Mutational analysis of a nanobody designed against a GNAT family acetyltransferase

A tryptophan on one strand of the target, a GNAT family acetyltransferase from Rhodospirillales, was the landmark of the site, surrounded by framework and CDR2 side chains of the nanobody binder. All structures and changes in binding were computed, and none was checked by experiment.

Target sequence: MKIIGFRAEHLENLTLQPAQSDMARYMSQSYGTALAQSGNAFTAIKGGRVLGCAGVELIWANRGIAWSLLGKMTGPEMLGIHRRVSEFLNKQSLRRIEMTVDAAHTAGHRWARMLGFQLEGRLQAYTPEGRDCDLYARIKR

Starting nanobody: QVQLVESGGGLVQAGGSLRLSCAASGFTSDPRIMAWYRQAPGKEREWVAAIDTISGAIKYADSVKGRFTISRDNAKNTVYLQMNSLKPEDTAVYYCYVFKGFFYWGQGTQVTVSA

Residues were numbered sequentially along each chain, without an antibody scheme. The landmark was target Trp60, next to Ile59. The binder's CDR3 reached target Tyr31, Glu57, Ile65 and Trp67 and, together with CDR1, the loop bearing target Tyr126. Each mutant was made from and compared with the best binder so far, called the working design.

(1) The mutation p.Ile33Lys replaced a CDR1 residue that rested against target Ile59. Its predicted effect on binding was strongly detrimental, and it was discarded. The mutant could not be placed reliably on the target. A long, charged side chain was probably a poor substitute at this hydrophobic contact.

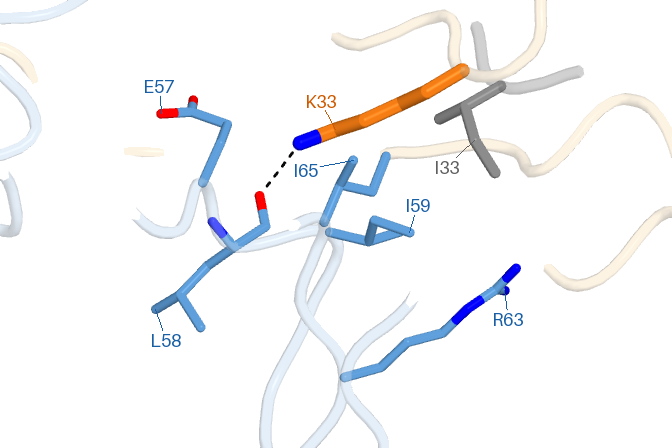
Binder p.Ile33Lys, with the old side chain in gray, the new one in orange, and target residues including Ile59 and Arg63 in blue. These views use one predicted model apiece and draw its polar contacts as dashes; the text goes by what most predictions agree on, which may be fewer bonds.

(2) In CDR3, p.Phe103Arg replaced a ring that lay against target Tyr31, Glu57, Ile65 and Trp67, its backbone hydrogen-bonded to Tyr31. When this mutation was made, predicted binding went down, so phenylalanine stayed. Arginine formed a salt bridge with target Glu57 but lost the Ile65 contact and the backbone bond. Binder Arg45 also lost its own bridge to Glu57, suggesting that the new charge pair merely displaced an existing one.

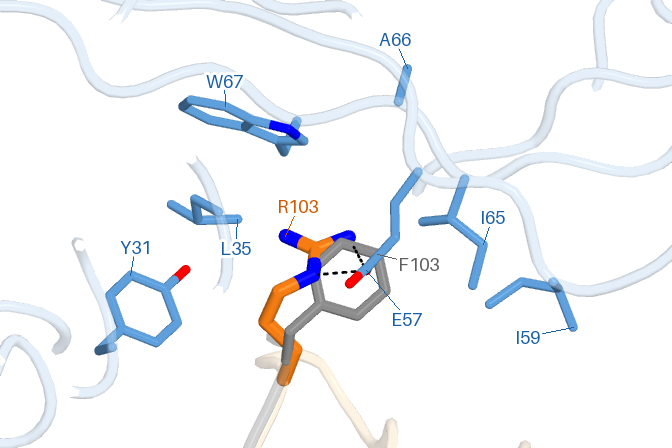
Binder p.Phe103Arg among target Tyr31, Glu57, Ile65 and Trp67.

(3) The pair p.Thr28Glu + p.Phe99Tyr altered a CDR1 threonine hydrogen-bonded to the backbone of target Thr127 and a CDR3 ring touching target Ile65 and Thr100. The binder's modelled hold became tighter, and both mutations entered the working design. Tyr99 kept the ring contacts and added a hydrogen bond to target Thr100, whereas Glu28 only grazed target Pro128 to Gly130. The new hydroxyl was a plausible contributor, but neither mutation was tested alone.

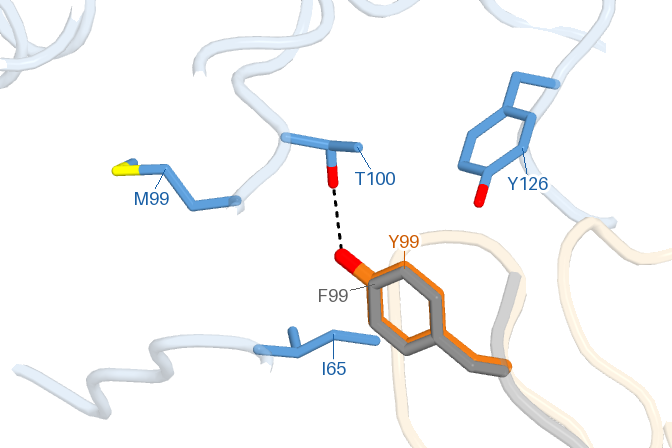
Binder p.Phe99Tyr beside target Ile65, Thr100 and Tyr126.

(4) In CDR1, p.Gly26Asn added a side chain where glycine scarcely reached target Pro128. With this mutation, the complex was expected to form about as readily, and glycine was kept. Asparagine remained just as peripheral, which probably explained the result, although binder Phe102 lost contact with target Tyr26.

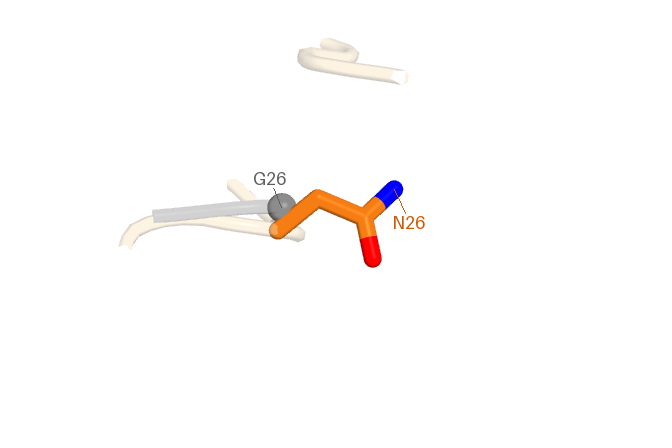
Binder p.Gly26Asn, with no target residue close enough to be drawn.

(5) The mutation p.Phe103Tyr put a hydroxyl on the CDR3 ring seated among target Tyr31, Glu57, Ile65 and Trp67. Its computed effect on binding was severely detrimental, and it was rejected. No dependable model of the complex emerged. The pocket may have had no room for a polar group held at the tip of a rigid ring.

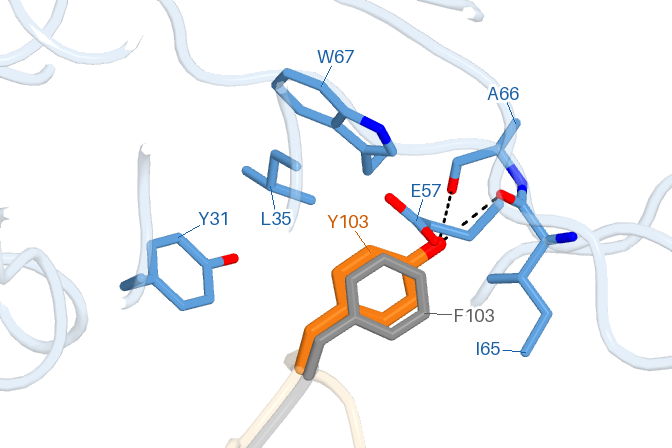
Binder p.Phe103Tyr among target Tyr31, Glu57, Ile65 and Trp67.

(6) With p.Phe103Met, a flexible thioether replaced the ring in the same pocket. When this exchange was made, predicted binding stayed about level, and the working design was unchanged. Methionine gave up packing against target Tyr31 but kept the backbone bond to it and the contacts with target Glu57, Ile65 and Trp67. Aromaticity therefore seemed dispensable.

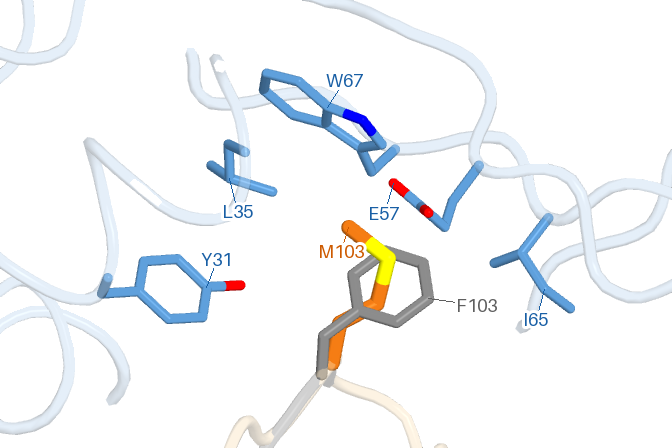
Binder p.Phe103Met beside target Tyr31, Glu57, Ile65 and Trp67.

(7) The mutation p.Phe103Ile exchanged that pocket-filling ring for a branched aliphatic group. The modelled hold was neither appreciably tighter nor looser, and the mutation was not adopted. Isoleucine retained the backbone bond to target Tyr31 but packed only against Glu57 and Trp67, while binder Gln107 gained a hydrogen bond to target Ser30. A smaller nonpolar residue apparently sufficed.

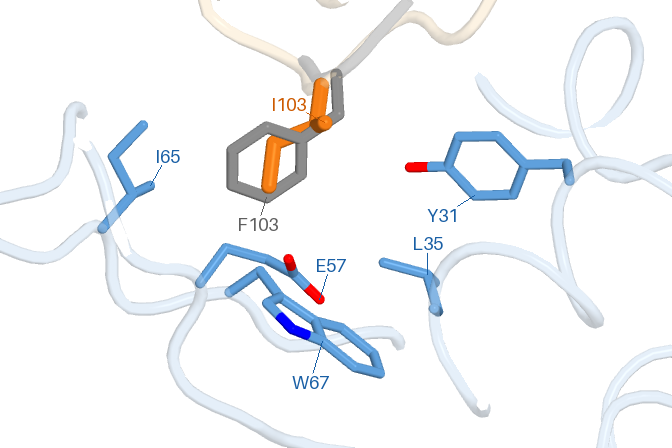
Binder p.Phe103Ile near target Tyr31, Glu57 and Trp67.

(8) In CDR2, p.Lys59Phe replaced a lysine lying along target Trp60. After this mutation, the complex was predicted to form less readily, so lysine was retained. Phenylalanine still touched Trp60, and binder Trp105 gained contact with target Leu35. The contacts did not explain the decline.

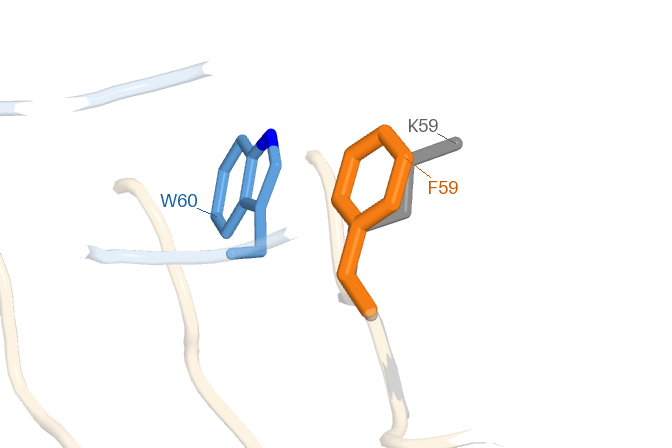
Binder p.Lys59Phe beside target Trp60.

(9) The pair p.Arg32Asn + p.Tyr99Phe removed a CDR1 arginine and the CDR3 hydroxyl bonded to target Thr100. The arginine had touched target Tyr126 and paired with Glu98, close to the like charges of target Arg63 and Arg96. The predicted effect on binding was roughly neutral, and neither mutation was kept. Asn32 hydrogen-bonded to target Tyr126, while Phe99 lost the bond to Thr100. Relief of repulsion may have offset the lost interactions, but the effects were not separated.

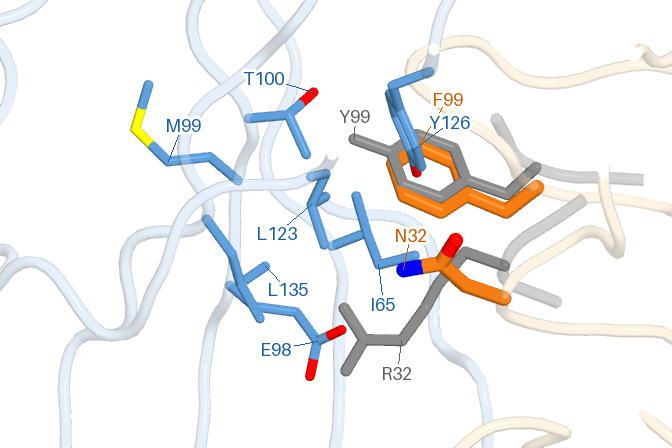
Binder p.Arg32Asn + p.Tyr99Phe near target Glu98, Thr100 and Tyr126.

(10) The mutation p.Ile33Glu placed an acid at the CDR1 contact with target Ile59. When it was introduced, computed binding went down sharply, and it was discarded. Glutamate formed a salt bridge with target Arg63 but abandoned Ile59, and binder Arg32 lost its contacts with target Glu98 and Tyr126. Charge of either sign appeared unable to replace the hydrophobic packing.

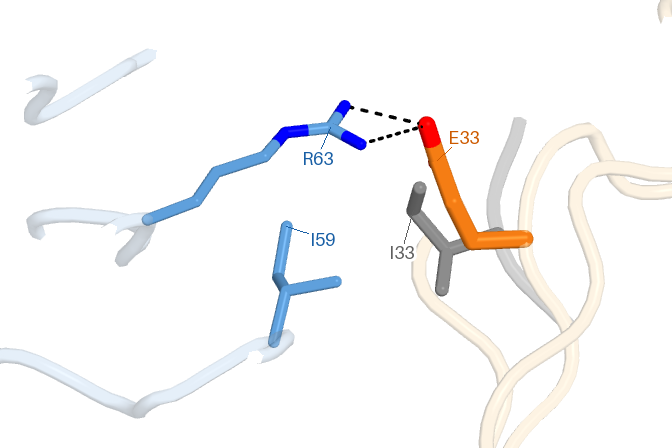
Binder p.Ile33Glu beside target Ile59 and Arg63.

(11) With p.Ile33Phe, the same partner of target Ile59 became larger and aromatic. The predicted hold on the target was looser, and isoleucine remained. The ring kept Ile59 and also reached target Arg63, Ile65 and Glu98. Staying nonpolar probably made it less damaging than a charge, but its bulk may have crowded these neighbors.

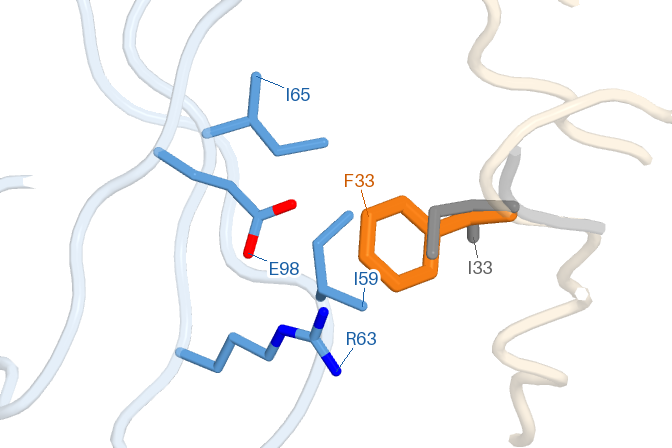
Binder p.Ile33Phe among target Ile59, Arg63, Ile65 and Glu98.

(12) The mutation p.Arg32Gly deleted the CDR1 side chain that met target Glu98 and Tyr126 near Arg63 and Arg96. The complex was then expected to form more readily, and this mutant became the working design. Glycine only brushed Tyr126. Binder Gly101 lost its backbone bond to that tyrosine, and binder Ala57 gained contact with target Trp60. Holding a positive charge near the target's arginines had probably cost more than the salt bridge returned.

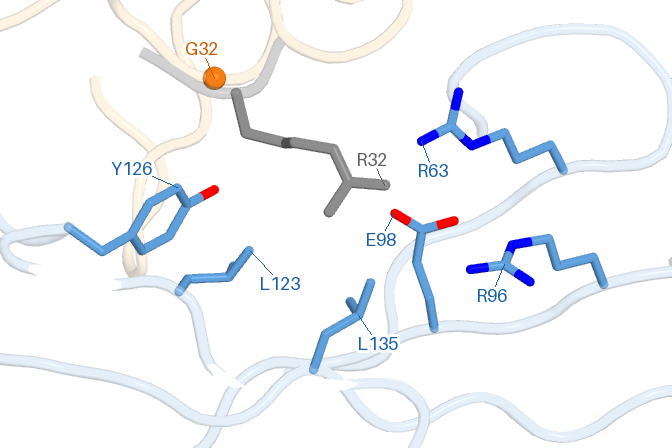
Binder p.Arg32Gly near target Arg63, Arg96, Glu98 and Tyr126.

(13) The mutation p.Gly32Phe installed a ring where glycine hardly met target Tyr126. Its modelled effect on binding was detrimental, and glycine stayed. The ring lay against target Tyr126 and Leu135, and the backbone bond from binder Gly101 returned. These gains did not account for the result; perhaps CDR1 benefited from the conformational freedom of glycine.

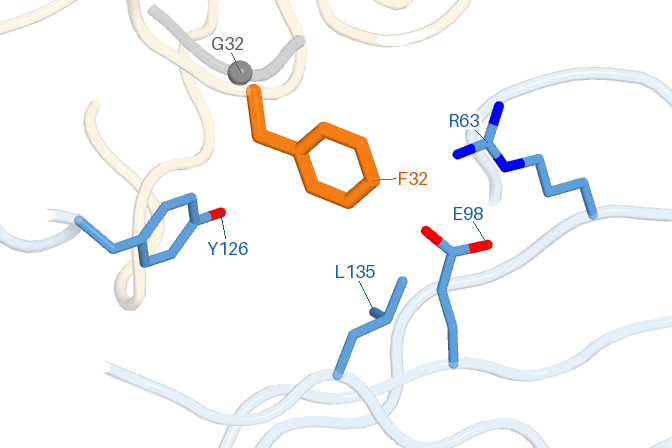
Binder p.Gly32Phe beside target Tyr126 and Leu135.

(14) The pair p.Ala50Ile + p.Tyr99Phe enlarged a CDR2 residue touching target Trp60 and removed the CDR3 hydroxyl, by then bonded to both backbone and side chain of target Thr100. When both were made, predicted binding fell steeply, and neither was retained. Ile50 reached target Ile59 as well as Trp60, while Phe99 kept only Ile65. Binder Arg45 lost a backbone bond to target Gln37, and binder Trp47 and Ala57 parted from target Ala61 and Trp60, respectively. Both crowding and lost hydrogen bonds could have contributed.

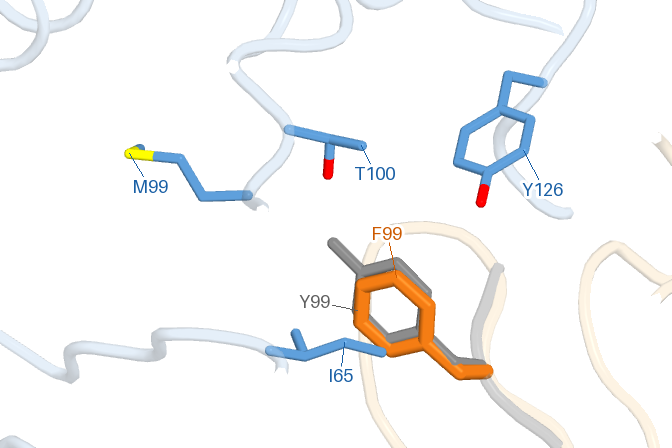
Binder p.Tyr99Phe beside target Ile65, Thr100 and Tyr126.

(15) In CDR3, p.Lys100Ala shortened a lysine that leaned on target Tyr126 and hydrogen-bonded to its backbone. The computed hold became tighter, and the mutation joined the working design. Ala100 settled against target Pro128, and binder Glu28 gained a backbone bond to that proline and contact with Gly130. Binder Tyr99 reached target Tyr126 but lost its bond to the Thr100 backbone. The smaller side chain probably let the target loop sit closer.

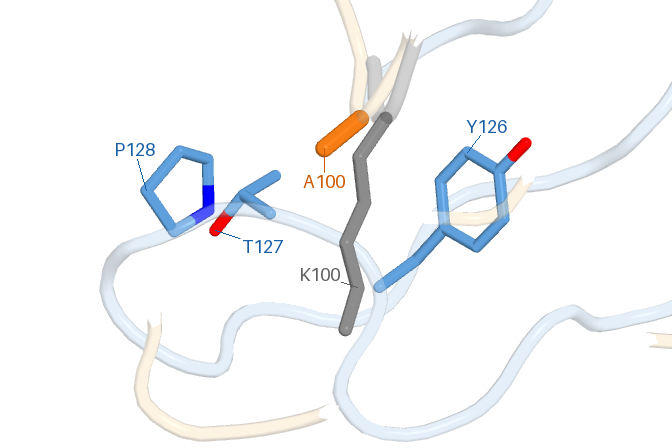
Binder p.Lys100Ala beside target Tyr126, Thr127 and Pro128.

(16) The CDR3 pair p.Tyr97His + p.Phe102Tyr altered a tyrosine touching target Ile59 and a phenylalanine touching target Met23, Tyr31, Trp67 and Leu69. With both, the complex was predicted to form about as readily, and neither was adopted. His97 barely reached Ile59, Tyr102 traded Tyr31 and Trp67 for target Gln20, and binder Tyr95 gained a hydrogen bond to target Gln37. Gains and losses may have balanced.

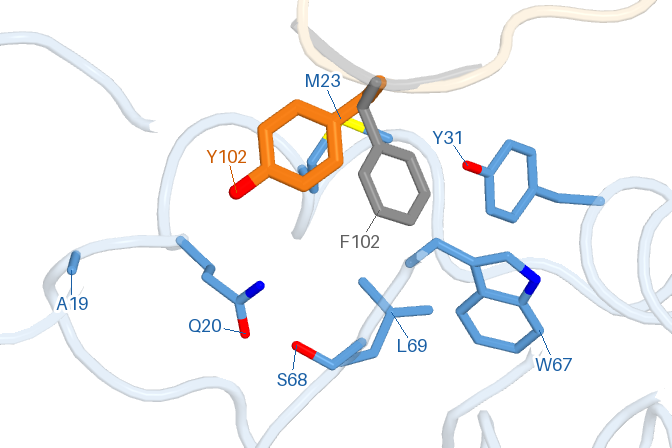
Binder p.Phe102Tyr among target Gln20, Met23, Trp67 and Leu69.

(17) The mutation p.Ala50Met lengthened the small CDR2 side chain facing target Trp60. Its predicted effect on binding was detrimental, and alanine was kept. Methionine touched target Ile59 and Trp60, but binder Arg45, Trp47 and Ala57 lost the same contacts as in mutant 14. The recurrence suggested that bulk here pushed the surrounding surfaces apart.

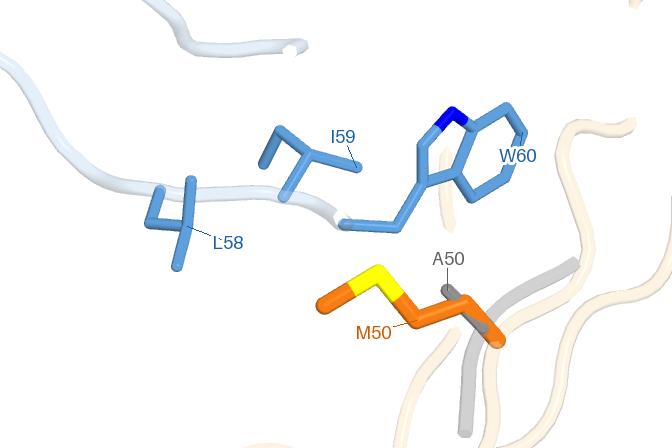
Binder p.Ala50Met beside target Leu58, Ile59 and Trp60.

(18) The mutation p.Phe103Arg was repeated in the current working design, where the ring touched target Glu57, Ile65 and Trp67. When it was made here, computed binding stayed about the same, and phenylalanine remained. Arginine again took the salt bridge with target Glu57 from binder Arg45, probably an exchange without net gain. The contacts did not reveal why it cost less than in mutant 2.

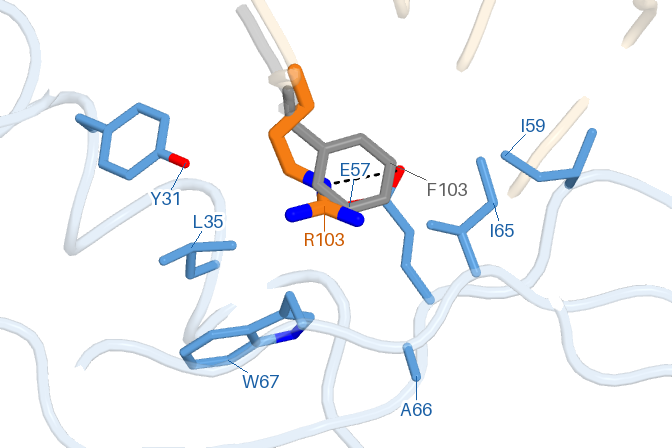
Binder p.Phe103Arg near target Tyr31, Glu57, Ile65 and Trp67.

The best design carried p.Thr28Glu + p.Arg32Gly + p.Phe99Tyr + p.Lys100Ala. Its interface was modelled with confidence, and its predicted binding was far better than that of the starting nanobody.

Final nanobody: QVQLVESGGGLVQAGGSLRLSCAASGFESDPGIMAWYRQAPGKEREWVAAIDTISGAIKYADSVKGRFTISRDNAKNTVYLQMNSLKPEDTAVYYCYVYAGFFYWGQGTQVTVSA

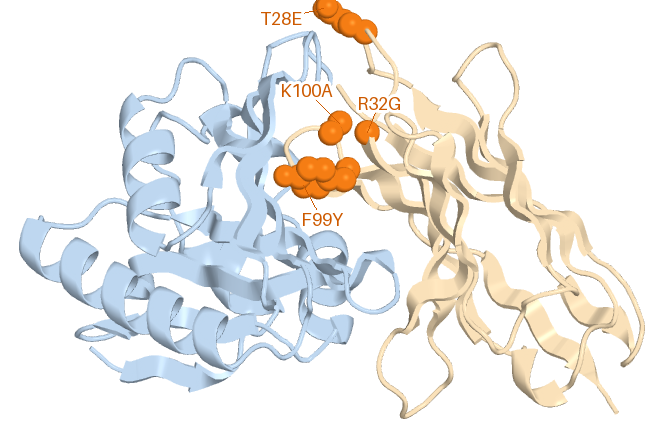
The whole final complex, with the target in pale blue, the binder in pale orange, and side chains that differed from the start as orange spheres.

Overall, the predictions favored nonpolar contacts of well-matched size: binder Ile33 against target Ile59, binder Ala50 against target Trp60, and phenylalanine, methionine or isoleucine at binder position 103 beside target Trp67. Near the target's Tyr126 loop they favored small, uncharged residues at binder positions 32 and 100, along with Glu28 and a hydrogen-bonding Tyr99, which were gained only as a pair. Binder framework residues Tyr37, Gln39, Arg45, Trp47 and Trp105 also carried the modelled interface but were never varied. The predictions disfavored charge or a ring at binder position 33, bulk at 32 or 50, phenylalanine at 59 and tyrosine at 103, where arginine was at best neutral. They rewarded a close, uncrowded fit more than extra salt bridges or larger side chains.